The target was a Roadblock/LC7 domain-containing protein from Actinomycetota.

Target sequence: MNGSREDRMSEILRDLRADSPGVEAAVLVSSDAMPLASELGDSMDEELLSAMASSLVASGERVARDLSRGSLDQVYLRGEEGDLVVVRVNDDALLACVVNNQARMGMTLLEVNRCAARLSEII

Starting antibody Fv, with heavy (HC) and light (LC) chains each numbered sequentially: VH: QVQLQQSAAELARPGASVKMSCKASGYTFTKYIMHWVKQRPGQGLEWIGYIFPLVGYIEYNQNFKDKTTLTADKSSSTAYMQLNSLTSEDSAVYYCARESPKGYLDYWGQGTLVTVSA VL: DIVLTQSPASLAVSLGQRATISCRASESVLRGSTDLLNWFQQTPGQPPKLLIYGASNLGSGVPARFSGSGSGTDFSLNIHPMEEDDTAMYFCQQGAKDPLTFGGGTKLEIK

Predicted starting complex, target first:
């Protein structure tokens, strides 16, 4: 009757993209940098995005620790053509989202953080 | 119950600055977007900008980018707006308003009247 | 910027009759599957009060005599039956794109 946990994760990511059209791609990434679920746009490489998001978080965690800023909560990268948002779901997973620069960013950030909260309940 | 309590009316001279507050209660302050809206007497509503306190993201209407500064204090659940280089055009009521997760402004403060007089 | 044009600017309606206010957007206000076009009521000296969100959804505590309709770029607020307490300014507002914008307002009063 109910889908697997993997089906639930994919459904939550689909809801994110449906509610936040500025989100071009979303990937849920394990602590070992492996994709657990994704909703990708055209020409997106799931494994590459997962690896890049994990690398950003690892660097951010070191910076936060070395500068006594506490635990890393999220990474927000602003590019000329769009943004990347990586938030921690829990100890075991990250949510990485590629965001275009024409979306309402504040609302997008709110929806990404709500998505992370929903994912944390099932992972 | 959600409440937004704004600071008292301000009387200021041209060229000065004022900083007003919007204290939130009845919900988790950091998880909602806070907007600021201007209304001059007898006129319509004009959007100033917003802050998302959880991550510190701020967006300004370009017309207010050089006029206003938005901040938030997470520990006191309070949003602030500072108006700089005041002119008579800044005399208005300023509202704070919370944006629901679905994208609408569901709760509003009572407004802060700013009067700029020479 | 999305321009919202309300009409009429002023409207007088007899008690018990229907009031209709229109709002036309200069471009789509769609976000995902929802038209983020909202309606507010404002009485003098008070902040705006949310009446309708997402084009057609009734705000909390708002009487059922208020309704919203429309999609894409053309939207309407309906009040039926008109009551004394409905005398106010009404604004449409879009939340789909920054900068958020408001319509110019419609003054509604009892004929």
């Amino acid at each position: 009757m109910n889908g697997s946990r993997e089906d639930r994760m994919s459904e939550i990511l689909r809801d994110l993209r449906a509610d936040s059209p500025g989100v071009e791609a979303a990937v849920l990434v394990s602590s070992d940098a492996m994709p657990l679920a994704s909703e990708l746009g055209d020409s997106m490489d799931e494994e590459l995005l997962s690896a890049m998001a994990s690398s950003l978080v690892a660097s951010g965690e070191r910076v936060a620790r070395d500068l006594s800023r506490g635990s890393l909560d999220q990474v927000y990268l602003r590019g000329e053509e769009g943004d990347l948002v990586v938030v921690r779901v829990n100890d075991d997973a990250l949510l990485a989202c590629v965001v275009n620069n024409q979306a309402r960013m504040g609302m997008t950030l709110l929806e990404v953080n709500r998505c992370a909260a929903r994912l944390s309940e099932i992972i | 119950q959600v409440q937004l309590q704004q600071s008292a009316a301000e009387l200021a001279r041209p060229g000065a600055s004022v900083k007003m507050s919007c204290k939130a209660s009845g919900y988790t302050f950091t998880k909602y977007i806070m907007h600021w809206v201007k209304q001059r007497p007898g006129q319509g509503l004009e959007w100033i900008g917003y802050i998302f306190p959880l991550v510190g993201y701020i967006e300004y209407n370009q017309n207010f980018k050089d006029k206003t500064t938005l901040t938030a204090d997470k520990s006191s659940s309070t949003a602030y707006m500072q108006l700089n280089s005041l002119t008579s055009e800044d005399s208005a009521v300023y509202y704070c308003a919370r944006e629901s997760p679905k994208g609408y402004l569901d709760y509003w403060g009572q407004g802060t009247l700013v009067t700029v007089s020479a | 910027d999305i321009v919202l044009t309300q009409s009429p600017a002023s409207l007088a309606v007899s008690l018990g009759q229907r009031a209709t206010i229109s709002c036309r957007a200069s471009e789509s206000v769609l976000r995902g599957s929802t038209d983020l076009l909202n309606w507010f009521q404002q009485t003098p000296g008070q902040p705006p009060k949310l009446l309708i969100y997402g084009a057609s959804n009734l705000g909390s505590g708002v009487p059922a005599r208020f309704s919203g309709s429309g999609s894409g770029t053309d939207f309407s607020l309906n009040i039926h039956p008109m009551e004394e307490d409905d005398t106010a300014m009404y604004f449409c507002q879009q939340g789909a794109k920054d900068p958020l914008t408001f319509g110019g307002g419609t003054k509604l009063e009892i004929k």

Every structure and outcome here was computed, with effects judged at the predicted interface, and none was measured.

The short version for the first mutant, HC Y50F + LC D98E, was much worse predicted binding than for the starting design. HC Tyr50 had rested against the target's Gly106 and hydrogen-bonded to its backbone, while LC Asp98 had formed a salt bridge with the target's Arg104. One edit removed a hydroxyl and the other lengthened an acid, but without a reliable model of the complex, neither could be singled out. The starting sequence remained the working design.

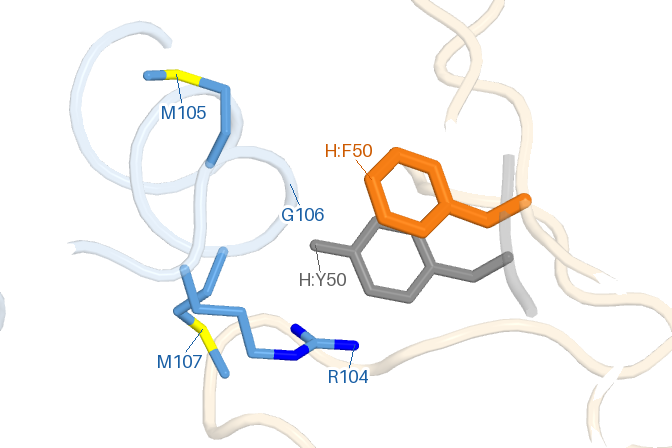
HC Y50F is shown near target residues Arg104 to Met107, with the old side chain gray, the new one orange and the target's residues blue. Only one of the repeated predictions is pictured each time, with dashes for its possible hydrogen bonds; the text counts only contacts that most of the models share.

Next we examined HC P101K, and predicted binding was greatly diminished. In the HC's third binding loop, CDR-H3, Pro101 had touched the target's Leu110 and Arg114. The mutant could not be placed with confidence, though a positive lysine beside a positive arginine was a plausible source of trouble.

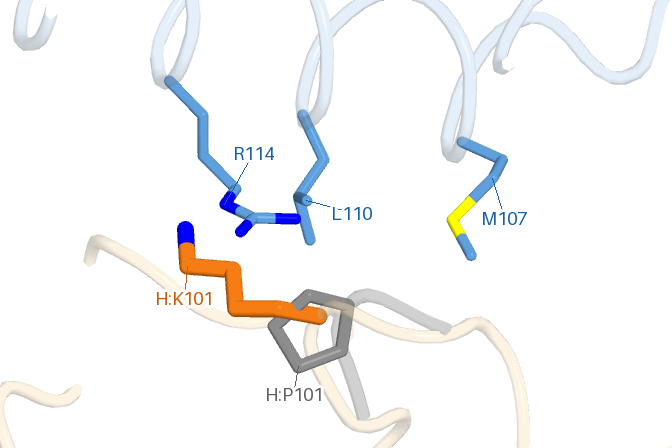
HC P101K is laid onto the earlier design's pose, near the target's Met107, Leu110 and Arg114.

With HC K102P + LC G95A, the modelled association seemed to hold about steady. HC Lys102 had only grazed the target's Met107, whereas proline also reached Leu110, Glu111 and Arg114. LC Ala95 kept glycine's backbone hydrogen bond to the target's Arg104. Other contacts came and went, and the broader footprint brought no clear advantage, so neither edit was kept.

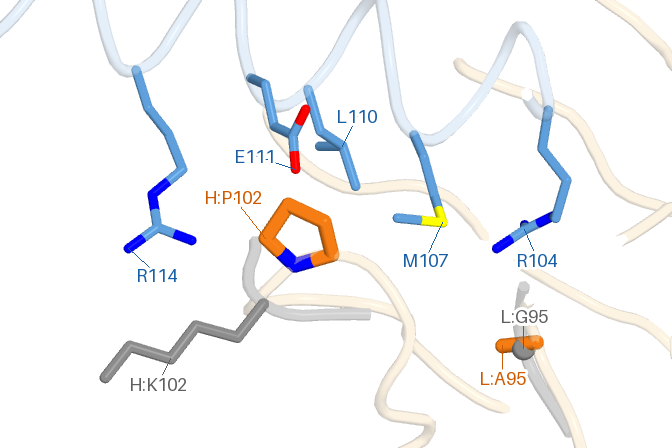
HC K102P + LC G95A is shown with the old binder laid onto the new pose, near the target's Arg104, Met107, Leu110, Glu111 and Arg114.

Applied to the working design, HC I33R was predicted to be highly detrimental to binding. Ile33, in CDR-H1, had nestled against Gly106, Met107 and Leu110 on a target helix. No dependable pose emerged with arginine, whose long, charged side chain probably suited that nonpolar patch poorly.

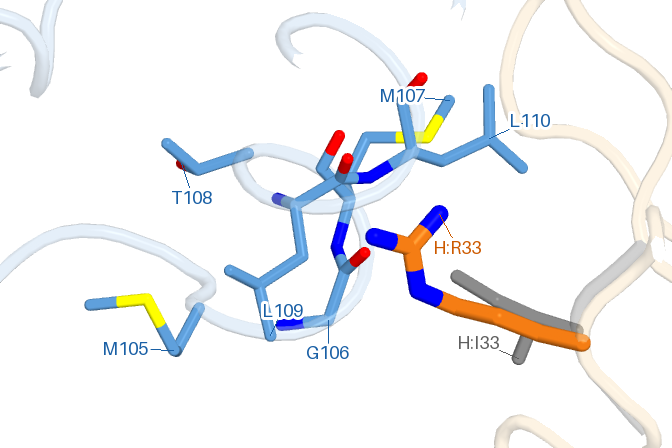
HC I33R is laid onto the earlier design's pose, beside target residues Met105 to Leu110.

For HC Y57V, the short version was that predicted binding fell steeply. The tyrosine, in CDR-H2, had spread across the target's Tyr76, Met105, Gly106 and Leu109 and hydrogen-bonded to Arg78. The mutant's placement was uncertain, but valine was presumably too short to cover that surface.

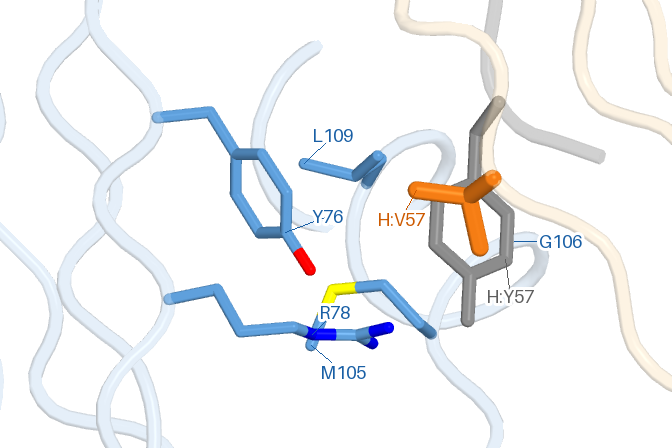
HC Y57V is shown with the target's Tyr76, Arg78, Met105, Gly106 and Leu109.

We then examined LC R31Y, and predicted binding was enhanced. In CDR-L1, Arg31 had hydrogen-bonded to the backbone of the target's Asp19 and leaned on Pro21 and Met107. Tyrosine gave up that bond, kept the other two contacts and added one with the target's Arg104. A neutral ring may have suited these neighbours better than another positive charge. This mutant became the working design.

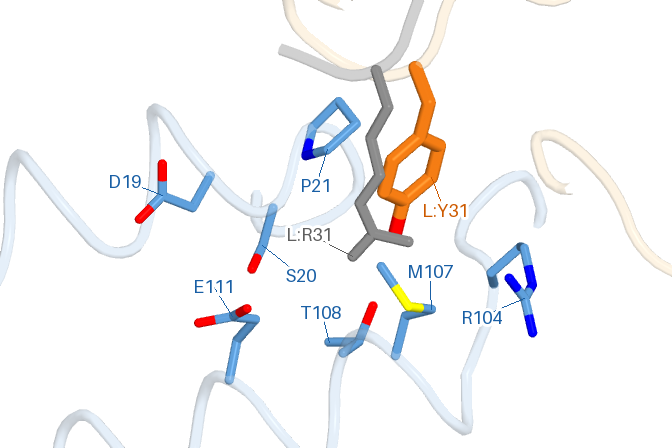
LC R31Y is shown among the target's Asp19, Ser20, Pro21, Arg104, Met107, Thr108 and Glu111.

With LC G95Y, the modelled association seemed to deteriorate sharply. Gly95, in CDR-L3, had bonded to the target's Arg104 through its backbone, and alanine had preserved that bond earlier. Tyrosine yielded no trustworthy complex, suggesting room for a methyl group but not for a ring.

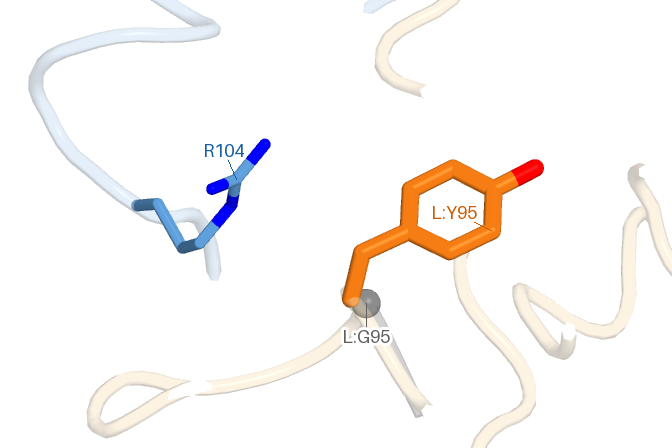
LC G95Y is shown beside the target's Arg104.

Applied together, HC F52L + LC D98W were predicted to be very damaging to binding. HC Phe52 had lain against the target's Leu109 and Leu110, and leucine offered less nonpolar surface. Tryptophan at LC 98 could not replace aspartate's salt bridge with the target's Arg104. Either change might have mattered, and the model was too uncertain to separate them.

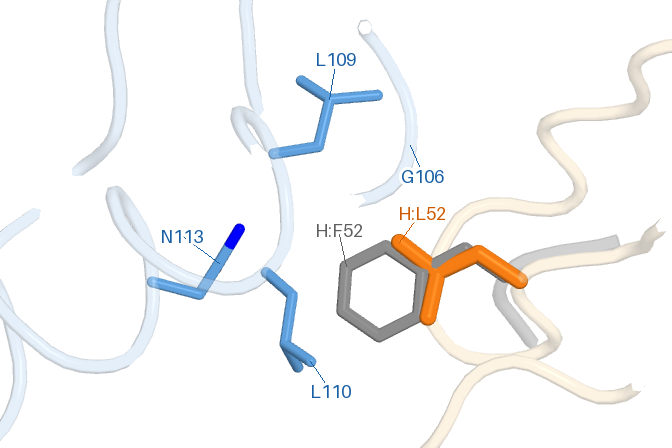
HC F52L is shown with the target's Gly106, Leu109, Leu110 and Asn113.

The short version for HC I33Y + LC A96D was much poorer predicted binding. In the working design, HC Ile33 touched the target's Gly106 and Leu110, while LC Ala96 only brushed the target's Arg104. An acid near that arginine looked reasonable, and a large ring might have crowded the helix, but no credible pose was available to test either idea.

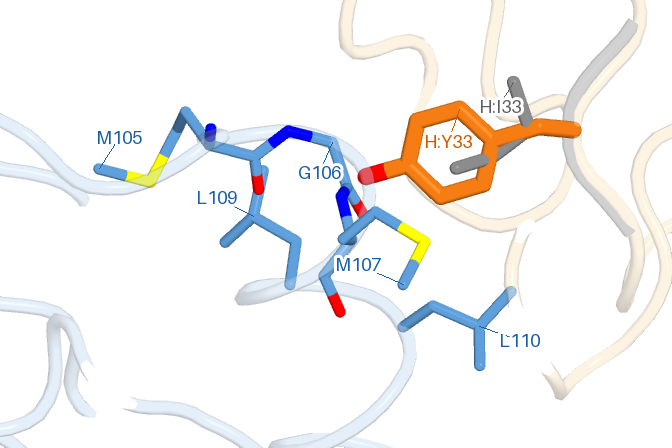
HC I33Y is laid onto the earlier design's pose, near the target's Met105, Gly106, Met107, Leu109 and Leu110.

When we examined HC Y50R + LC G32L, predicted binding was severely diminished. Arginine replaced the HC tyrosine at the target's Gly106, putting a positive charge near the target's Arg104. Leucine added bulk where LC Gly32 had skimmed the target's Ala18 and Pro21. The complex could not be modelled reliably, and the cause stayed unresolved.

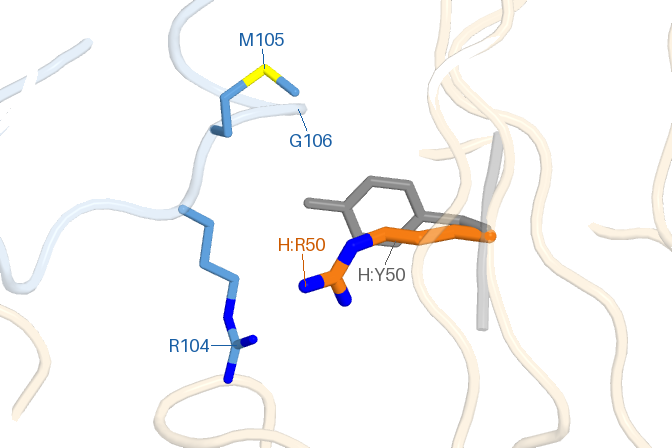
HC Y50R is shown with the target's Arg104, Met105 and Gly106.

With HC L54Q + HC P101D, the modelled association seemed to improve. HC Gln54 stayed against the target's Asn113, as leucine had. HC Asp101 gave up proline's contact with the target's Leu110 but formed a salt bridge with Arg114, which also gained a hydrogen bond from the backbone of HC Lys31. Meanwhile, LC Tyr31 traded its contact with the target's Arg104 for a hydrogen bond to Glu111. Charge pairing at HC 101 fitted the earlier lysine result, although neither edit was tested alone. Both entered the working design.

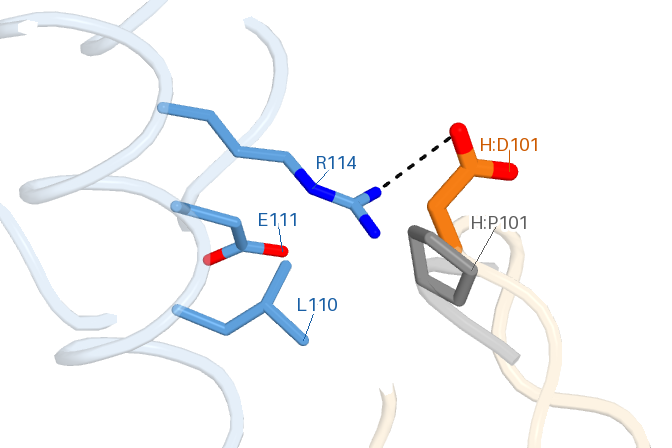
HC P101D is shown with the target's Leu110, Glu111 and Arg114.

Applied to that design, HC Q54K + LC G32R was predicted to be detrimental to binding. Yet HC Lys54 kept its contact with the target's Asn113 and added a salt bridge to Asp73, while LC Arg32 bonded to the target's Asp19 backbone and paired with Glu111. Elsewhere, HC Lys31 lost its bond to the target's Arg114, HC Ile33 left Met107, and LC Tyr31 no longer leaned on Glu111. The new charge pairs may not have repaid those losses, and we kept neither edit.

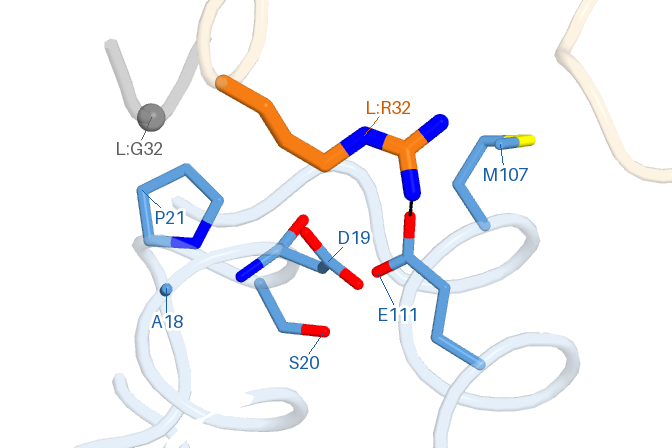
LC G32R is shown with the target's Ala18, Asp19, Ser20, Pro21, Met107 and Glu111.

For HC Y50G + LC G95A, the short version was better predicted binding. HC Gly50 made no lasting contact, giving up tyrosine's hold on the target's Gly106. LC Ala95 retained the backbone bond to the target's Arg104, and LC Tyr31 lost touch with Met107. These contacts did not explain the gain, and the alanine's earlier appearance, in a neutral pair, could not settle the credit. Evidently the Tyr50 hydrogen bond was dispensable in this setting. Both edits joined the working design.

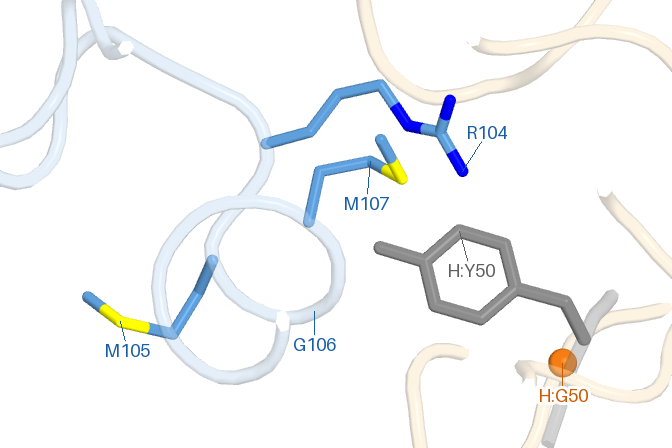
HC Y50G is shown beside target residues Arg104 to Met107.

We next examined HC Y57A + LC G32Q, and predicted binding was greatly reduced. HC Tyr57 had covered the target's Met105, Gly106 and Leu109, whereas alanine touched only Tyr76. LC Gln32 added hydrogen bonds to the target's Asp19 backbone and Glu111, and HC Ile58 and Glu59 picked up the target's Arg78. However, HC Ile33 lost the target's Met107 and Leu110, and HC Gln54 lost a hydrogen bond to Asn113. Given the valine result, removing the ring was the likelier cause.

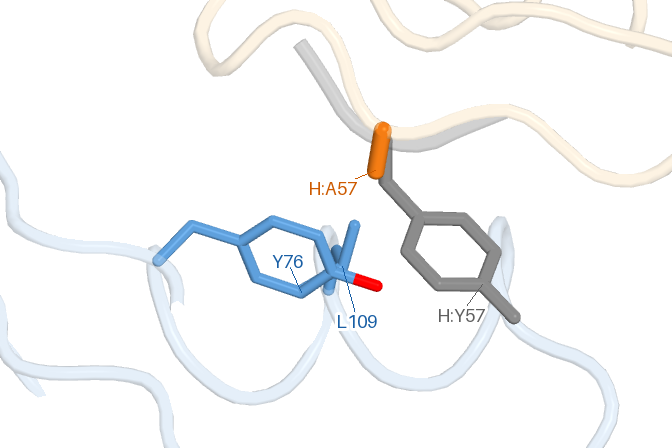
HC Y57A is shown with the old binder laid onto the new pose, near the target's Tyr76 and Leu109.

With HC Y32D + LC Y31P, the modelled association seemed to deteriorate. HC Tyr32 had rested against the target's Arg114, but aspartate made no salt bridge there and merely grazed Leu110. LC Pro31 kept the target's Pro21 while losing tyrosine's contact and hydrogen bond with Glu111. Either lost ring could have contributed, and the working design kept both tyrosines.

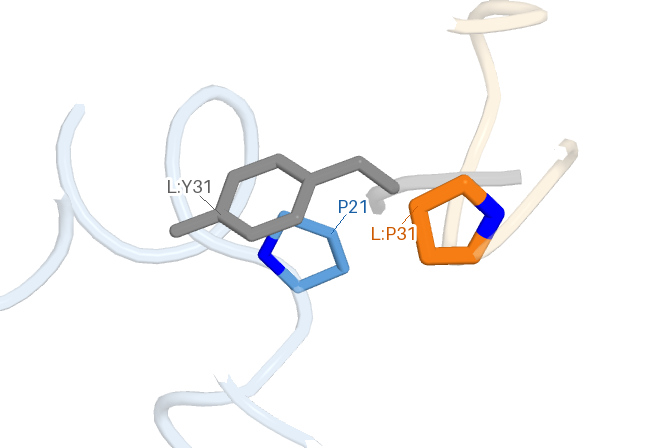
LC Y31P is shown with the old binder laid onto the new pose, beside the target's Pro21.

Applied alone, HC I33Y was predicted to be strongly detrimental to binding. Isoleucine had touched the target's Gly106, Met107 and Leu110, while tyrosine reached only Gly106. Despite new contacts elsewhere, HC Asp101 lost its salt bridge with the target's Arg114, and HC Gln54 no longer rested against Asn113. The larger ring probably disturbed the fit along the helix, and the edit was dropped.

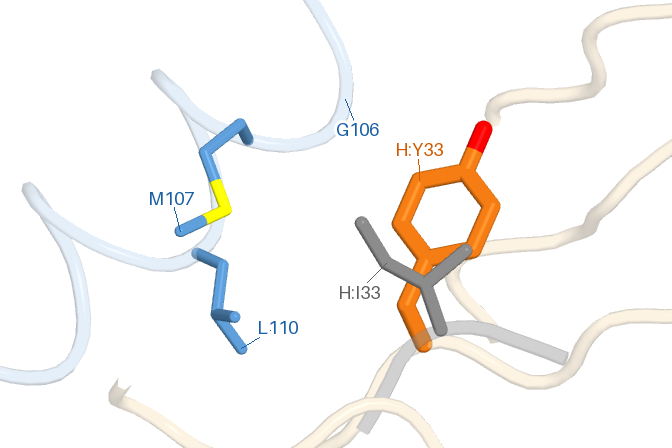
HC I33Y is shown with the target's Gly106, Met107 and Leu110.

The best design overall carried HC Y50G + L54Q + P101D and LC R31Y + G95A. It had a confidently modelled interface and was predicted to bind far better than the start.

Final sequence: VH: QVQLQQSAAELARPGASVKMSCKASGYTFTKYIMHWVKQRPGQGLEWIGGIFPQVGYIEYNQNFKDKTTLTADKSSSTAYMQLNSLTSEDSAVYYCARESDKGYLDYWGQGTLVTVSA VL: DIVLTQSPASLAVSLGQRATISCRASESVLYGSTDLLNWFQQTPGQPPKLLIYGASNLGSGVPARFSGSGSGTDFSLNIHPMEEDDTAMYFCQQAAKDPLTFGGGTKLEIK

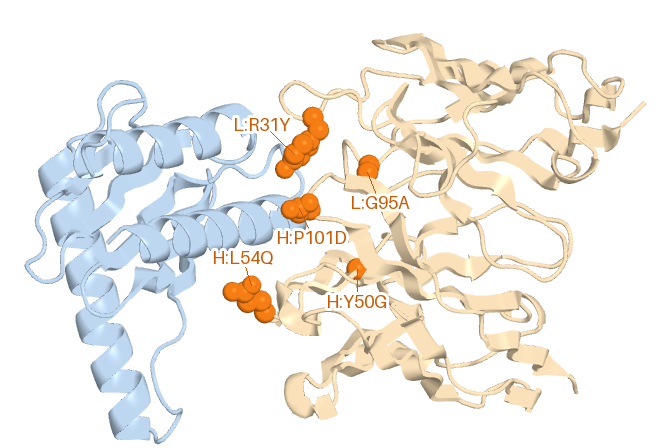
The whole final complex is shown with the target pale blue, the binder pale orange and the side chains that differ from the start as orange spheres.

So what did this target want? The predictions favored nonpolar cover for its helix from Met105 to Leu110, supplied by a compact, branched Ile33 and aromatic Phe52 and Tyr57 on the HC. They favored acids facing its arginines: HC Glu99 and LC Asp98 at Arg104, and HC Asp101, supported by HC Tyr32, at Arg114. Around that core, LC Tyr31 spanned the target's Pro21 and Glu111, and HC Gln54 hydrogen-bonded to its Asn113. Small residues at HC 50 and LC 95 were favored as a pair.

The clearest things to avoid, in these predictions, were arginine or tyrosine at HC 33, a small side chain at HC 57, lysine at HC 101 and a large ring at LC 95. Replacing LC Asp98 or enlarging LC Gly32 also fared badly, though only ever alongside another edit. New polar contacts at the rim did not rescue mutants that lost part of their hold on the helix.